Designing a nanobody against inorganic diphosphatase

The target is inorganic diphosphatase: MTDFWKRLDELVVTSEIVIDRPEGTAHPRYPAFVYPHDYGYLEGTSSMDGDGIDVWVGSLEEGMVTAVICTIDMTKRDSEMKILLDCTPEEAKTILATHNNGPQSGILLTRNKQI

The starting nanobody, numbered sequentially rather than by an antibody scheme, is: QVQLVESGGGVVQPGRSLRLSCAASGFTRGLNLMGWYRQAPGKQRELVASIITISGYTNYADSVKGRFTISRDNSKNTMYLQMNSLKPEDTAVYYCATHGPRITGRRSNDHWGQGTQVTVSS

Predicted complex (target, then binder):
Amino acid sequence: MTDFWKRLDELVVTSEIVIDRPEGTAHPRYPAFVYPHDYGYLEGTSSMDGDGIDVWVGSLEEGMVTAVICTIDMTKRDSEMKILLDCTPEEAKTILATHNNGPQSGILLTRNKQI
Amino acid sequence: QVQLVESGGGVVQPGRSLRLSCAASGFTRGLNLMGWYRQAPGKQRELVASIITISGYTNYADSVKGRFTISRDNSKNTMYLQMNSLKPEDTAVYYCATHGPRITGRRSNDHWGQGTQVTVSS
Repeated sequence: MTDFWKRLDELVVTSEIVIDRPEGTAHPRYPAFVYPHDYGYLEGTSSMDGDGIDVWVGSLEEGMVTAVICTIDMTKRDSEMKILLDCTPEEAKTILATHNNGPQSGILLTRNKQI
Repeated sequence: QVQLVESGGGVVQPGRSLRLSCAASGFTRGLNLMGWYRQAPGKQRELVASIITISGYTNYADSVKGRFTISRDNSKNTMYLQMNSLKPEDTAVYYCATHGPRITGRRSNDHWGQGTQVTVSS
């Protein structure tokens, strides 16, 4: 396990996760988009634009950081990392698709299956 | 389910050592912060030392740095707190605990032991 995944685990377990976009709710500016899973952020952290680091929460109840998605957004001209907590491979595919739309593209990075 | 049982507490003189143990059953696939907390009479429970189960990273309260050491025995599902150079201000009930990732508004996946008394007095 590389230090990246170890530090990400530390960050997640020591931070409060705030869900501000529950599964099934519409995006506040683009109501045709409905969040397929719970989405929120790590309270007390920051990203490039000053908001907390984003987190998607899936259906596994094991407390496992399963992947990250790295995005490039051509409208905002930024990049971000989004944490996938407790996401099955199928949930990760669904989430990734939401980040490959319009000016945004994403890639999924899964951690090694070290159990 | 996760059950935690502390042992090793007692009455000791200042400057002496104690080793606390936390035996865990049902221990743990996911990401957990394991910790030792203490609560003195009339005070709030405070974190003393913690270890992250997957990474092994440790953290200590300033008041115990250099005197206390947290460790795990992976083969026995047991966590330890080695407490050296004990002071009267270390007198408290000591608790072991585990914490999974916390989501605001949801039940936490926390587990606590019953506590063990440590008394440092001449």

Every structure and every effect on binding described here is a computational prediction, not a measurement.

Round 1 mutates the binder's Ile103 to Leu, in CDR3, and predicted binding is far weaker. Ile103 rests against the target's hydrophobic Ile17, Ile19 and Val57, whereas the leucine variant cannot be placed on the target with confidence. The two side chains are equal in size, so shape may matter: isoleucine branches next to the backbone, which suits an extended chain. The starting sequence remains the working design.

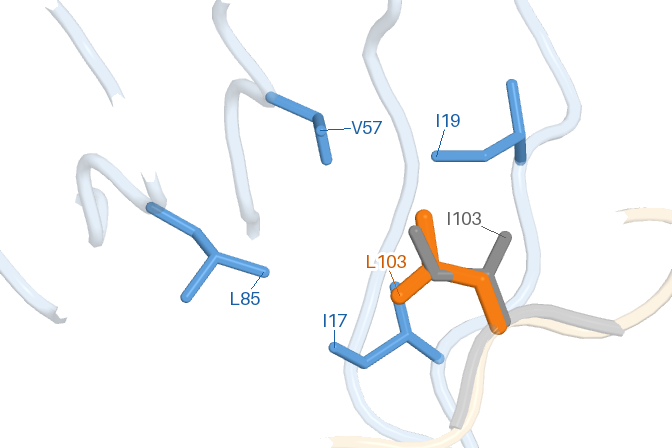
Ile103 to Leu, with the old side chain in gray, the new one in orange, and target Ile17, Ile19, Val57 and Leu85 in blue. These views use one predicted model apiece and draw its polar contacts as dashes; the text counts only contacts that most of the models share.

Round 2 changes Arg106 to Asn, also in CDR3, and is predicted to weaken binding. The arginine forms a salt bridge with target Asp38, while the short, neutral asparagine finds no lasting partner. Nearby, binder Ile103 loses target Val57 and binder Thr104 loses some of its contact with target Glu16, suggesting that the bridge also steadies the loop. Arg106 stays.

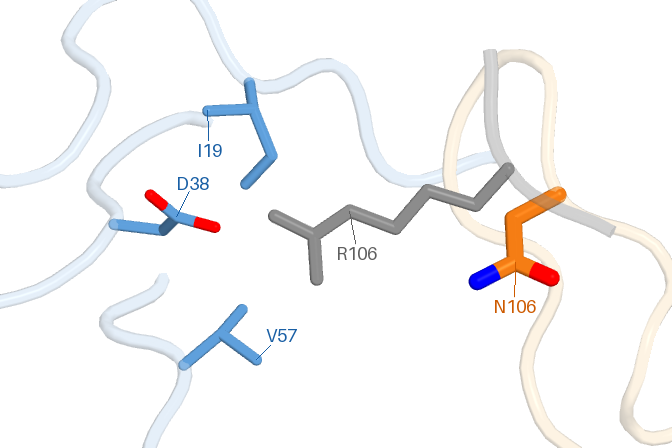
Arg106 to Asn, with target Ile19, Asp38 and Val57.

Round 3 combines Gly30 to Ala in CDR1, Ser55 to Asn in CDR2 and Arg102 to Gly in CDR3. Predicted affinity decreases sharply. Ala30 gains a backbone hydrogen bond with target Glu62, and Asn55 meets target Lys6 and Asp9. Gly102, however, gives up the salt bridge to target Glu16, and binder Leu31 and Ile52 lose contacts too. Losing the arginine is a plausible cause, though the mutations cannot be separated here. None is kept.

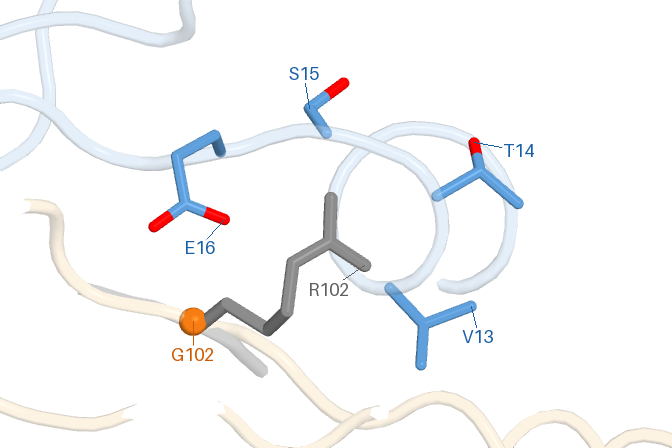
Arg102 to Gly, with target Val13, Thr14, Ser15 and Glu16.

In round 4, Leu31 to Glu in CDR1 is predicted to diminish binding. Leucine lies against Asp9, Val12 and Val13 on a target helix, and its backbone bonds with target Gly63. Glutamate only grazes target Glu62. A negative charge probably fits poorly beside two valines and an aspartate, and the working design keeps Leu31.

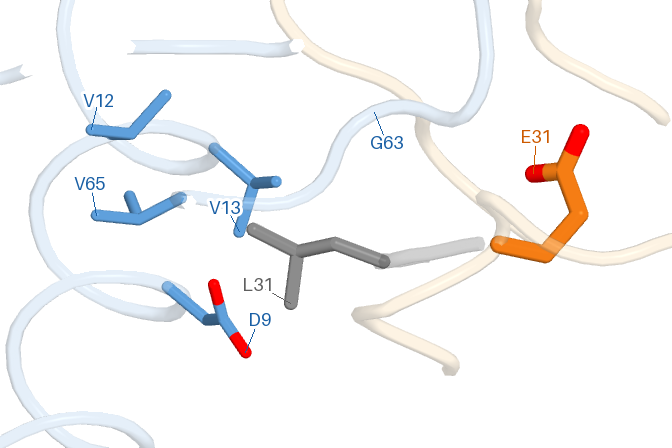
Leu31 to Glu, with target Asp9, Val12, Val13 and Gly63.

Round 5 tries Arg102 to Ile alone, and the variant is predicted to bind worse. The backbone hydrogen bond with target Ile17 survives, but the salt bridge to target Glu16 becomes simple packing, and binder Ile103 and Thr104 lose contacts as well. Nonpolar bulk appears to be a poor substitute for a long, charged hydrogen-bond donor, so the mutation is dropped.

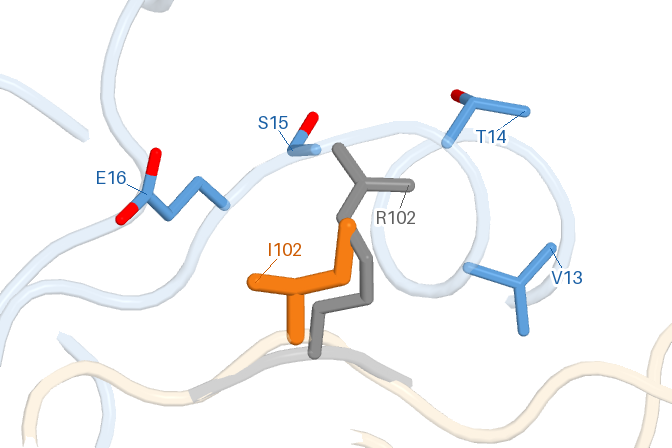
Arg102 to Ile, beside target Val13 through Glu16.

Round 6 pairs Arg102 to Leu with Arg106 to Lys, and predicted binding is weaker. Leu102 touches target Glu16 without pairing with its charge. Lys106 is still positive, yet it does not hold target Asp38. This hints that arginine's reach and broad guanidinium group matter at 106, although the change at 102 could also be disturbing the loop. Both arginines remain.

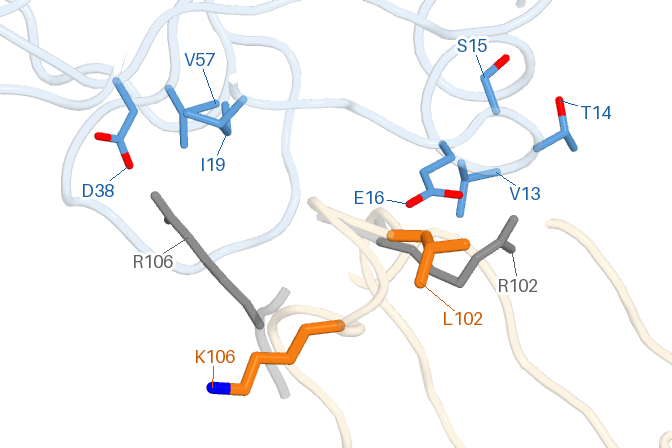
Arg102 to Leu and Arg106 to Lys, with target residues including Glu16 and Asp38.

Round 7 makes Ile52 to Leu and Ile54 to Lys in CDR2, with Thr104 to Leu in CDR3. Predicted affinity decreases. Leu52 keeps target Glu10 but loses Val13, and position 54 stays at the fringe of the interface. Leu104 retains backbone pairing with target Ile17 but lacks threonine's other hydrogen bonds to Glu16 and Ile17 and its packing against Val18. A new salt bridge from binder Arg107 to target Asp86 apparently does not compensate, and the set is discarded.

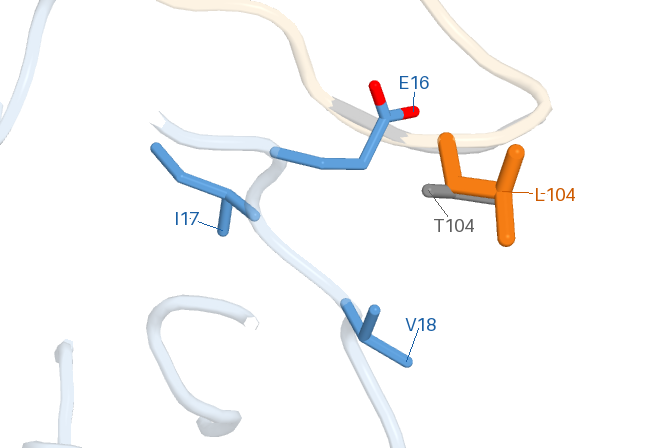
Thr104 to Leu, with target Glu16, Ile17 and Val18.

Round 8 pairs Leu31 to Ile with Pro101 to Ile in CDR3, and is predicted to strengthen binding. Ile31 keeps leucine's contacts except target Val12. Ile101 meets the same target residues as proline did, Val12, Gly63 and Leu85, while binder Gly30 gains a backbone hydrogen bond with target Glu62. The contacts change too little to explain the result clearly. Isoleucine at 101 may fill this nonpolar patch better or relax the backbone, but neither mutation is tested alone. Both enter the working design.

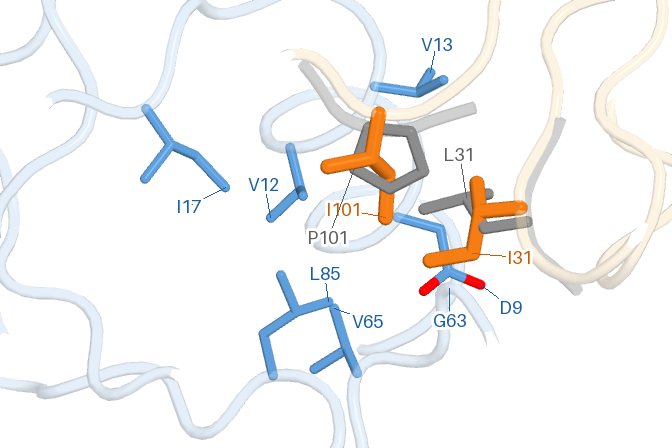
Leu31 to Ile and Pro101 to Ile, with target Asp9, Val12, Val13, Gly63 and Leu85.

Round 9 alters CDR1 with Arg29 to Asn, Gly30 to Lys and Ile31 to Leu. The result is predicted to bind better. The salt bridge to target Glu62 passes from position 29 to Lys30, which keeps the backbone bond to that residue and also touches target Met64. Asn29 settles against target Gly63, and Leu31 has the same partners as Ile31. Holding Glu62 by backbone and side chain from a single position may anchor the loop more firmly. All three mutations are carried forward.

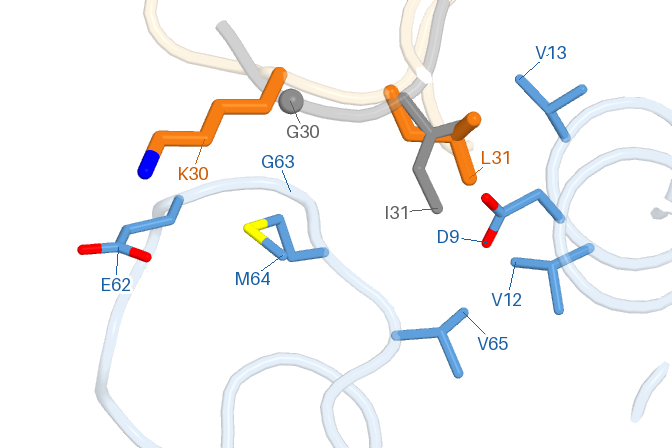
Ile31 to Leu and Gly30 to Lys, with target Asp9, Val13, Glu62, Gly63 and Met64.

In round 10, Tyr57 to Leu in CDR2 is predicted to boost binding. Tyrosine hydrogen bonds to target Arg7 and leans on target Glu10, while leucine keeps only the Glu10 contact. The contacts do not explain the gain, though a smaller side chain might sit more easily against the helix. Leu57 joins the working design.

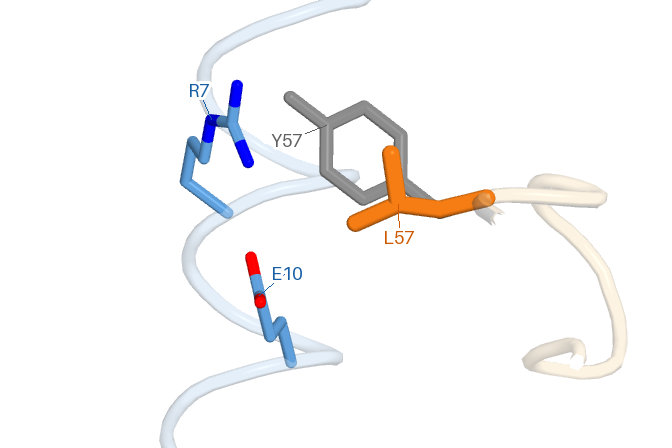
Tyr57 to Leu, with target Arg7 and Glu10.

Round 11 changes Arg102 to Val, and predicted affinity decreases. In the current working design, this arginine both pairs with target Glu16 and donates hydrogen bonds to the backbone of target Val13, Thr14 and Ser15. These lie where a helix ends, a place where exposed carbonyl oxygens welcome a positive group. Valine packs against Glu16 and keeps the backbone bond with target Ile17, but it cannot cap the helix, which likely contributes to the loss. Arg102 is retained.

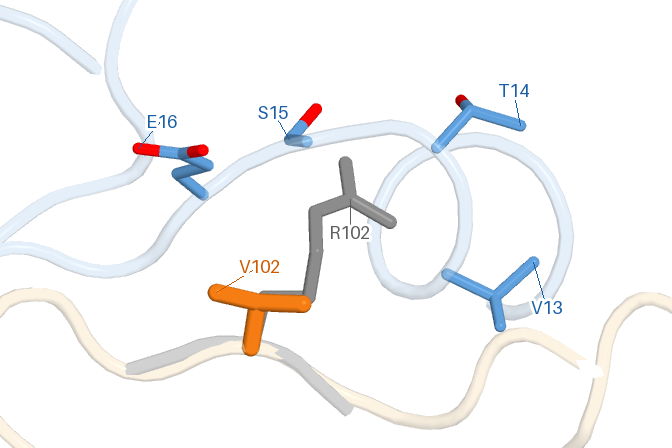
Arg102 to Val, with target Val13, Thr14, Ser15 and Glu16.

Round 12 tries Thr104 to Val, and predicted binding is about the same. Valine preserves the backbone pairing with target Ile17 and trades the other hydrogen bonds for packing against target Glu16 and Val18. Binder Arg102 also loses its salt bridge, so that bridge may be only part of the arginine's value. Valine has nearly the shape of threonine, suggesting that a small branched side chain serves here even without a hydroxyl. The working design keeps Thr104.

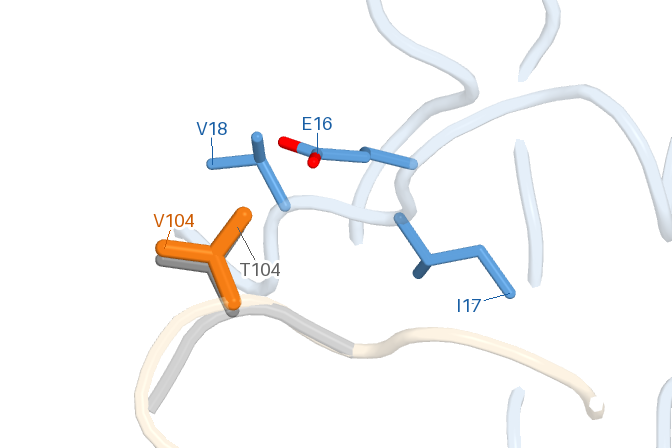
Thr104 to Val, with target Glu16, Ile17 and Val18.

Round 13 combines Asn29 to Phe, Lys30 to Arg and Ile101 to Pro, and the variant is predicted to bind far worse. Phe29 leaves target Gly63, and Arg30 touches target Met64 but has neither the salt bridge nor the backbone bond to Glu62. Pro101 still meets target Gly63 and Leu85, although binder Arg102 and Thr104 lose some bonding to the target backbone. Both loops seem disturbed, and no single mutation can be blamed. The working design is unchanged.

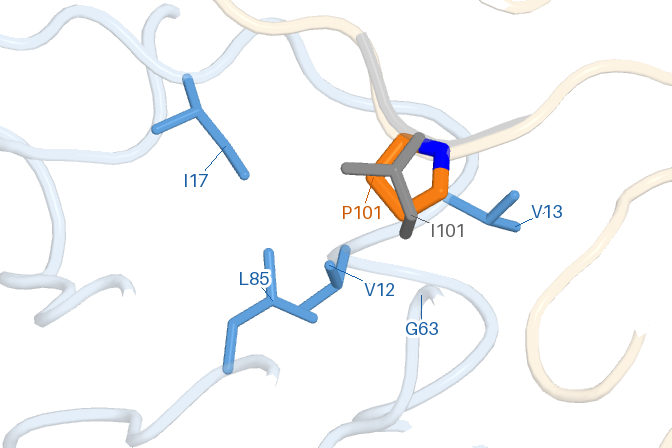
Ile101 to Pro, with target Val12, Val13, Ile17, Gly63 and Leu85.

Round 14 makes Lys30 to Arg, Thr104 to Ser and Arg106 to Ser. Predicted binding is weaker. This time Arg30 keeps lysine's hold on target Glu62, so arginine can make those contacts. Ser104 retains only the bonds made through its backbone, and Ser106 loses the salt bridge to target Asp38. The cost therefore probably lies in CDR3, in line with round 2, and these mutations are set aside.

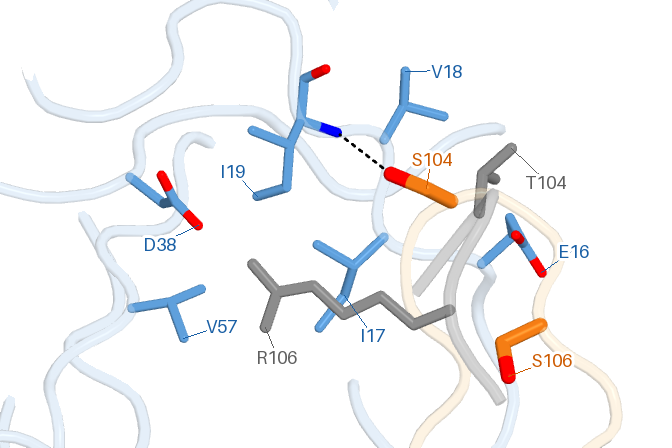
Thr104 to Ser and Arg106 to Ser, with target Glu16, Ile17, Val18 and Asp38.

In round 15, Leu31 to Phe together with Arg102 to Leu is predicted to weaken binding greatly. Phe31 makes no stable contact with the target, and its neighbors Asn29 and Lys30 lose the packing against target Gly63 and the salt bridge to target Glu62, respectively. Leu102 forfeits the helix cap and the charge pair with target Glu16. The ring may be too bulky for leucine's place, compounding a mutation at 102 of a kind already disfavored. Neither is kept.

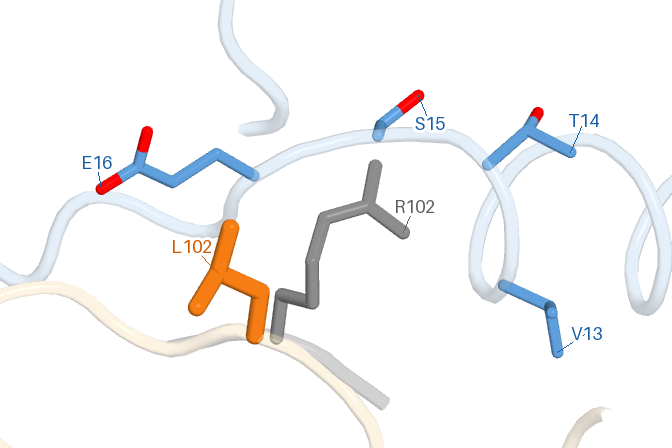
Arg102 to Leu, beside target Val13 through Glu16.

Round 16 brings Asn29 to Ser, Lys30 to Pro and Ile103 to Tyr, and predicted affinity decreases steeply. Ser29 only brushes the target. Proline has neither a charge nor a backbone NH, and Pro30 merely rests against target Glu62. Tyr103 keeps target Ile17 but exchanges Val57 for Ile19, while binder Arg102 loses its salt bridge. Either loop could account for the drop, and the working design stands.

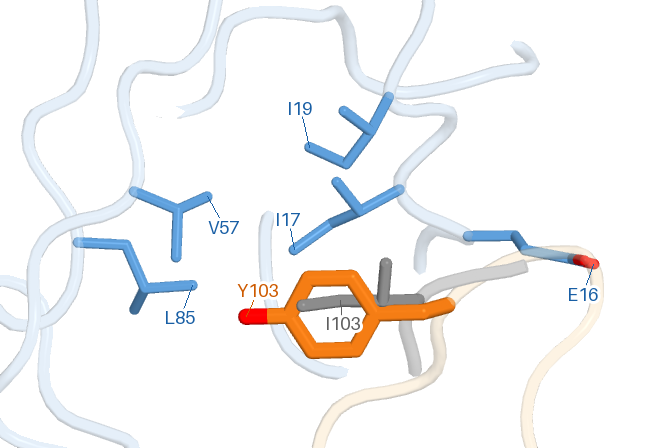
Ile103 to Tyr, with target Glu16, Ile17, Ile19, Val57 and Leu85.

Round 17 combines Thr28 to Leu in CDR1 with Ile54 to Val and Leu57 to Tyr, leaving predicted binding essentially unchanged. Position 28 hardly reaches the target with either residue, Val54 picks up target Met1, and Tyr57 lies against target Glu10 as leucine does. Since round 10 favors leucine at 57, the other mutations may offset the return of tyrosine, but this is not isolated. The set is not adopted.

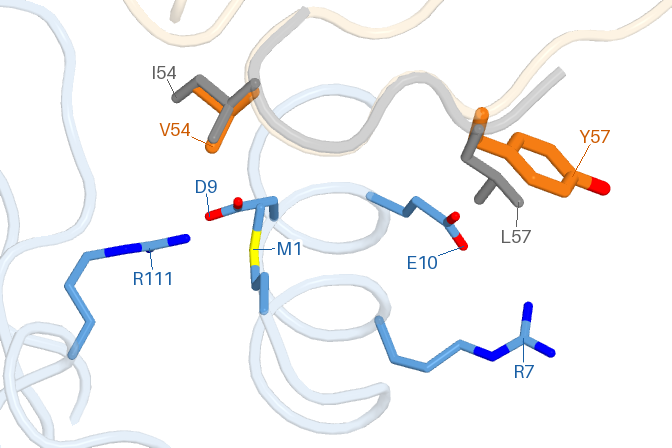
Ile54 to Val and Leu57 to Tyr, with target Met1, Arg7, Asp9, Glu10 and Arg111.

Round 18 pairs Leu31 to Tyr with Arg106 to Asn, and predicted binding is much weaker. Tyr31 leaves Asp9 and Val13 on the target helix for the target loop at Glu62, Gly63 and Met64. Binder Lys30 loses its backbone bond to that loop, binder Ile101 loses target Leu85, and Asn106 again fails to hold target Asp38. A displaced CDR1 probably adds to the cost of the missing salt bridge. Both mutations are dropped.

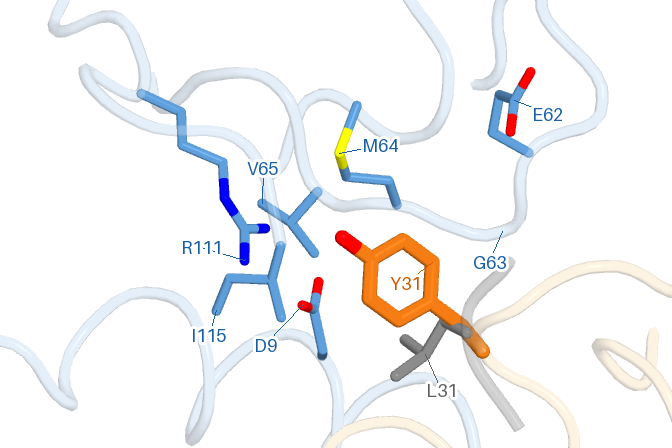
Leu31 to Tyr, with target residues including Asp9, Glu62, Gly63 and Met64.

The best design overall is the working design from round 10, which is predicted to bind far better than the start. It carries Arg29 to Asn, Gly30 to Lys, Tyr57 to Leu and Pro101 to Ile, and its sequence is: QVQLVESGGGVVQPGRSLRLSCAASGFTNKLNLMGWYRQAPGKQRELVASIITISGLTNYADSVKGRFTISRDNSKNTMYLQMNSLKPEDTAVYYCATHGIRITGRRSNDHWGQGTQVTVSS

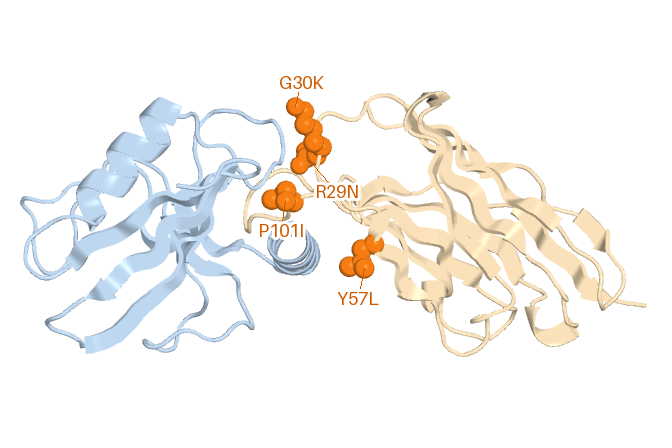
The final complex, with the target in pale blue, the binder in pale orange, and side chains that differ from the start as orange spheres.

For this target, the predictions favor a CDR3 that pairs its backbone with the target strand at Ile17 and presents arginine at both 102 and 106. Binder Arg102 caps the target helix beside Glu16, and Arg106 reaches target Asp38. Around them, side chains that branch next to the backbone fare best: isoleucine at 103 against target Ile17 and Val57, threonine or valine at 104, and probably isoleucine at 101 against target Leu85, though that mutation is never tested alone.

In CDR1, the predictions favor leucine or isoleucine at 31 against target Asp9 and Val13, and lysine at 30 holding target Glu62, accompanied by Asn29. Binder Leu33, Ile52 and Leu57 cover Glu10 and Val13 on the target helix, with leucine preferred to tyrosine at 57 when compared directly, while binder positions 28 and 54 look peripheral. The predictions argue against replacing either CDR3 arginine, placing an acidic or aromatic residue at 31, giving up the hold on target Glu62, or altering Ile103, even to a residue as similar as leucine.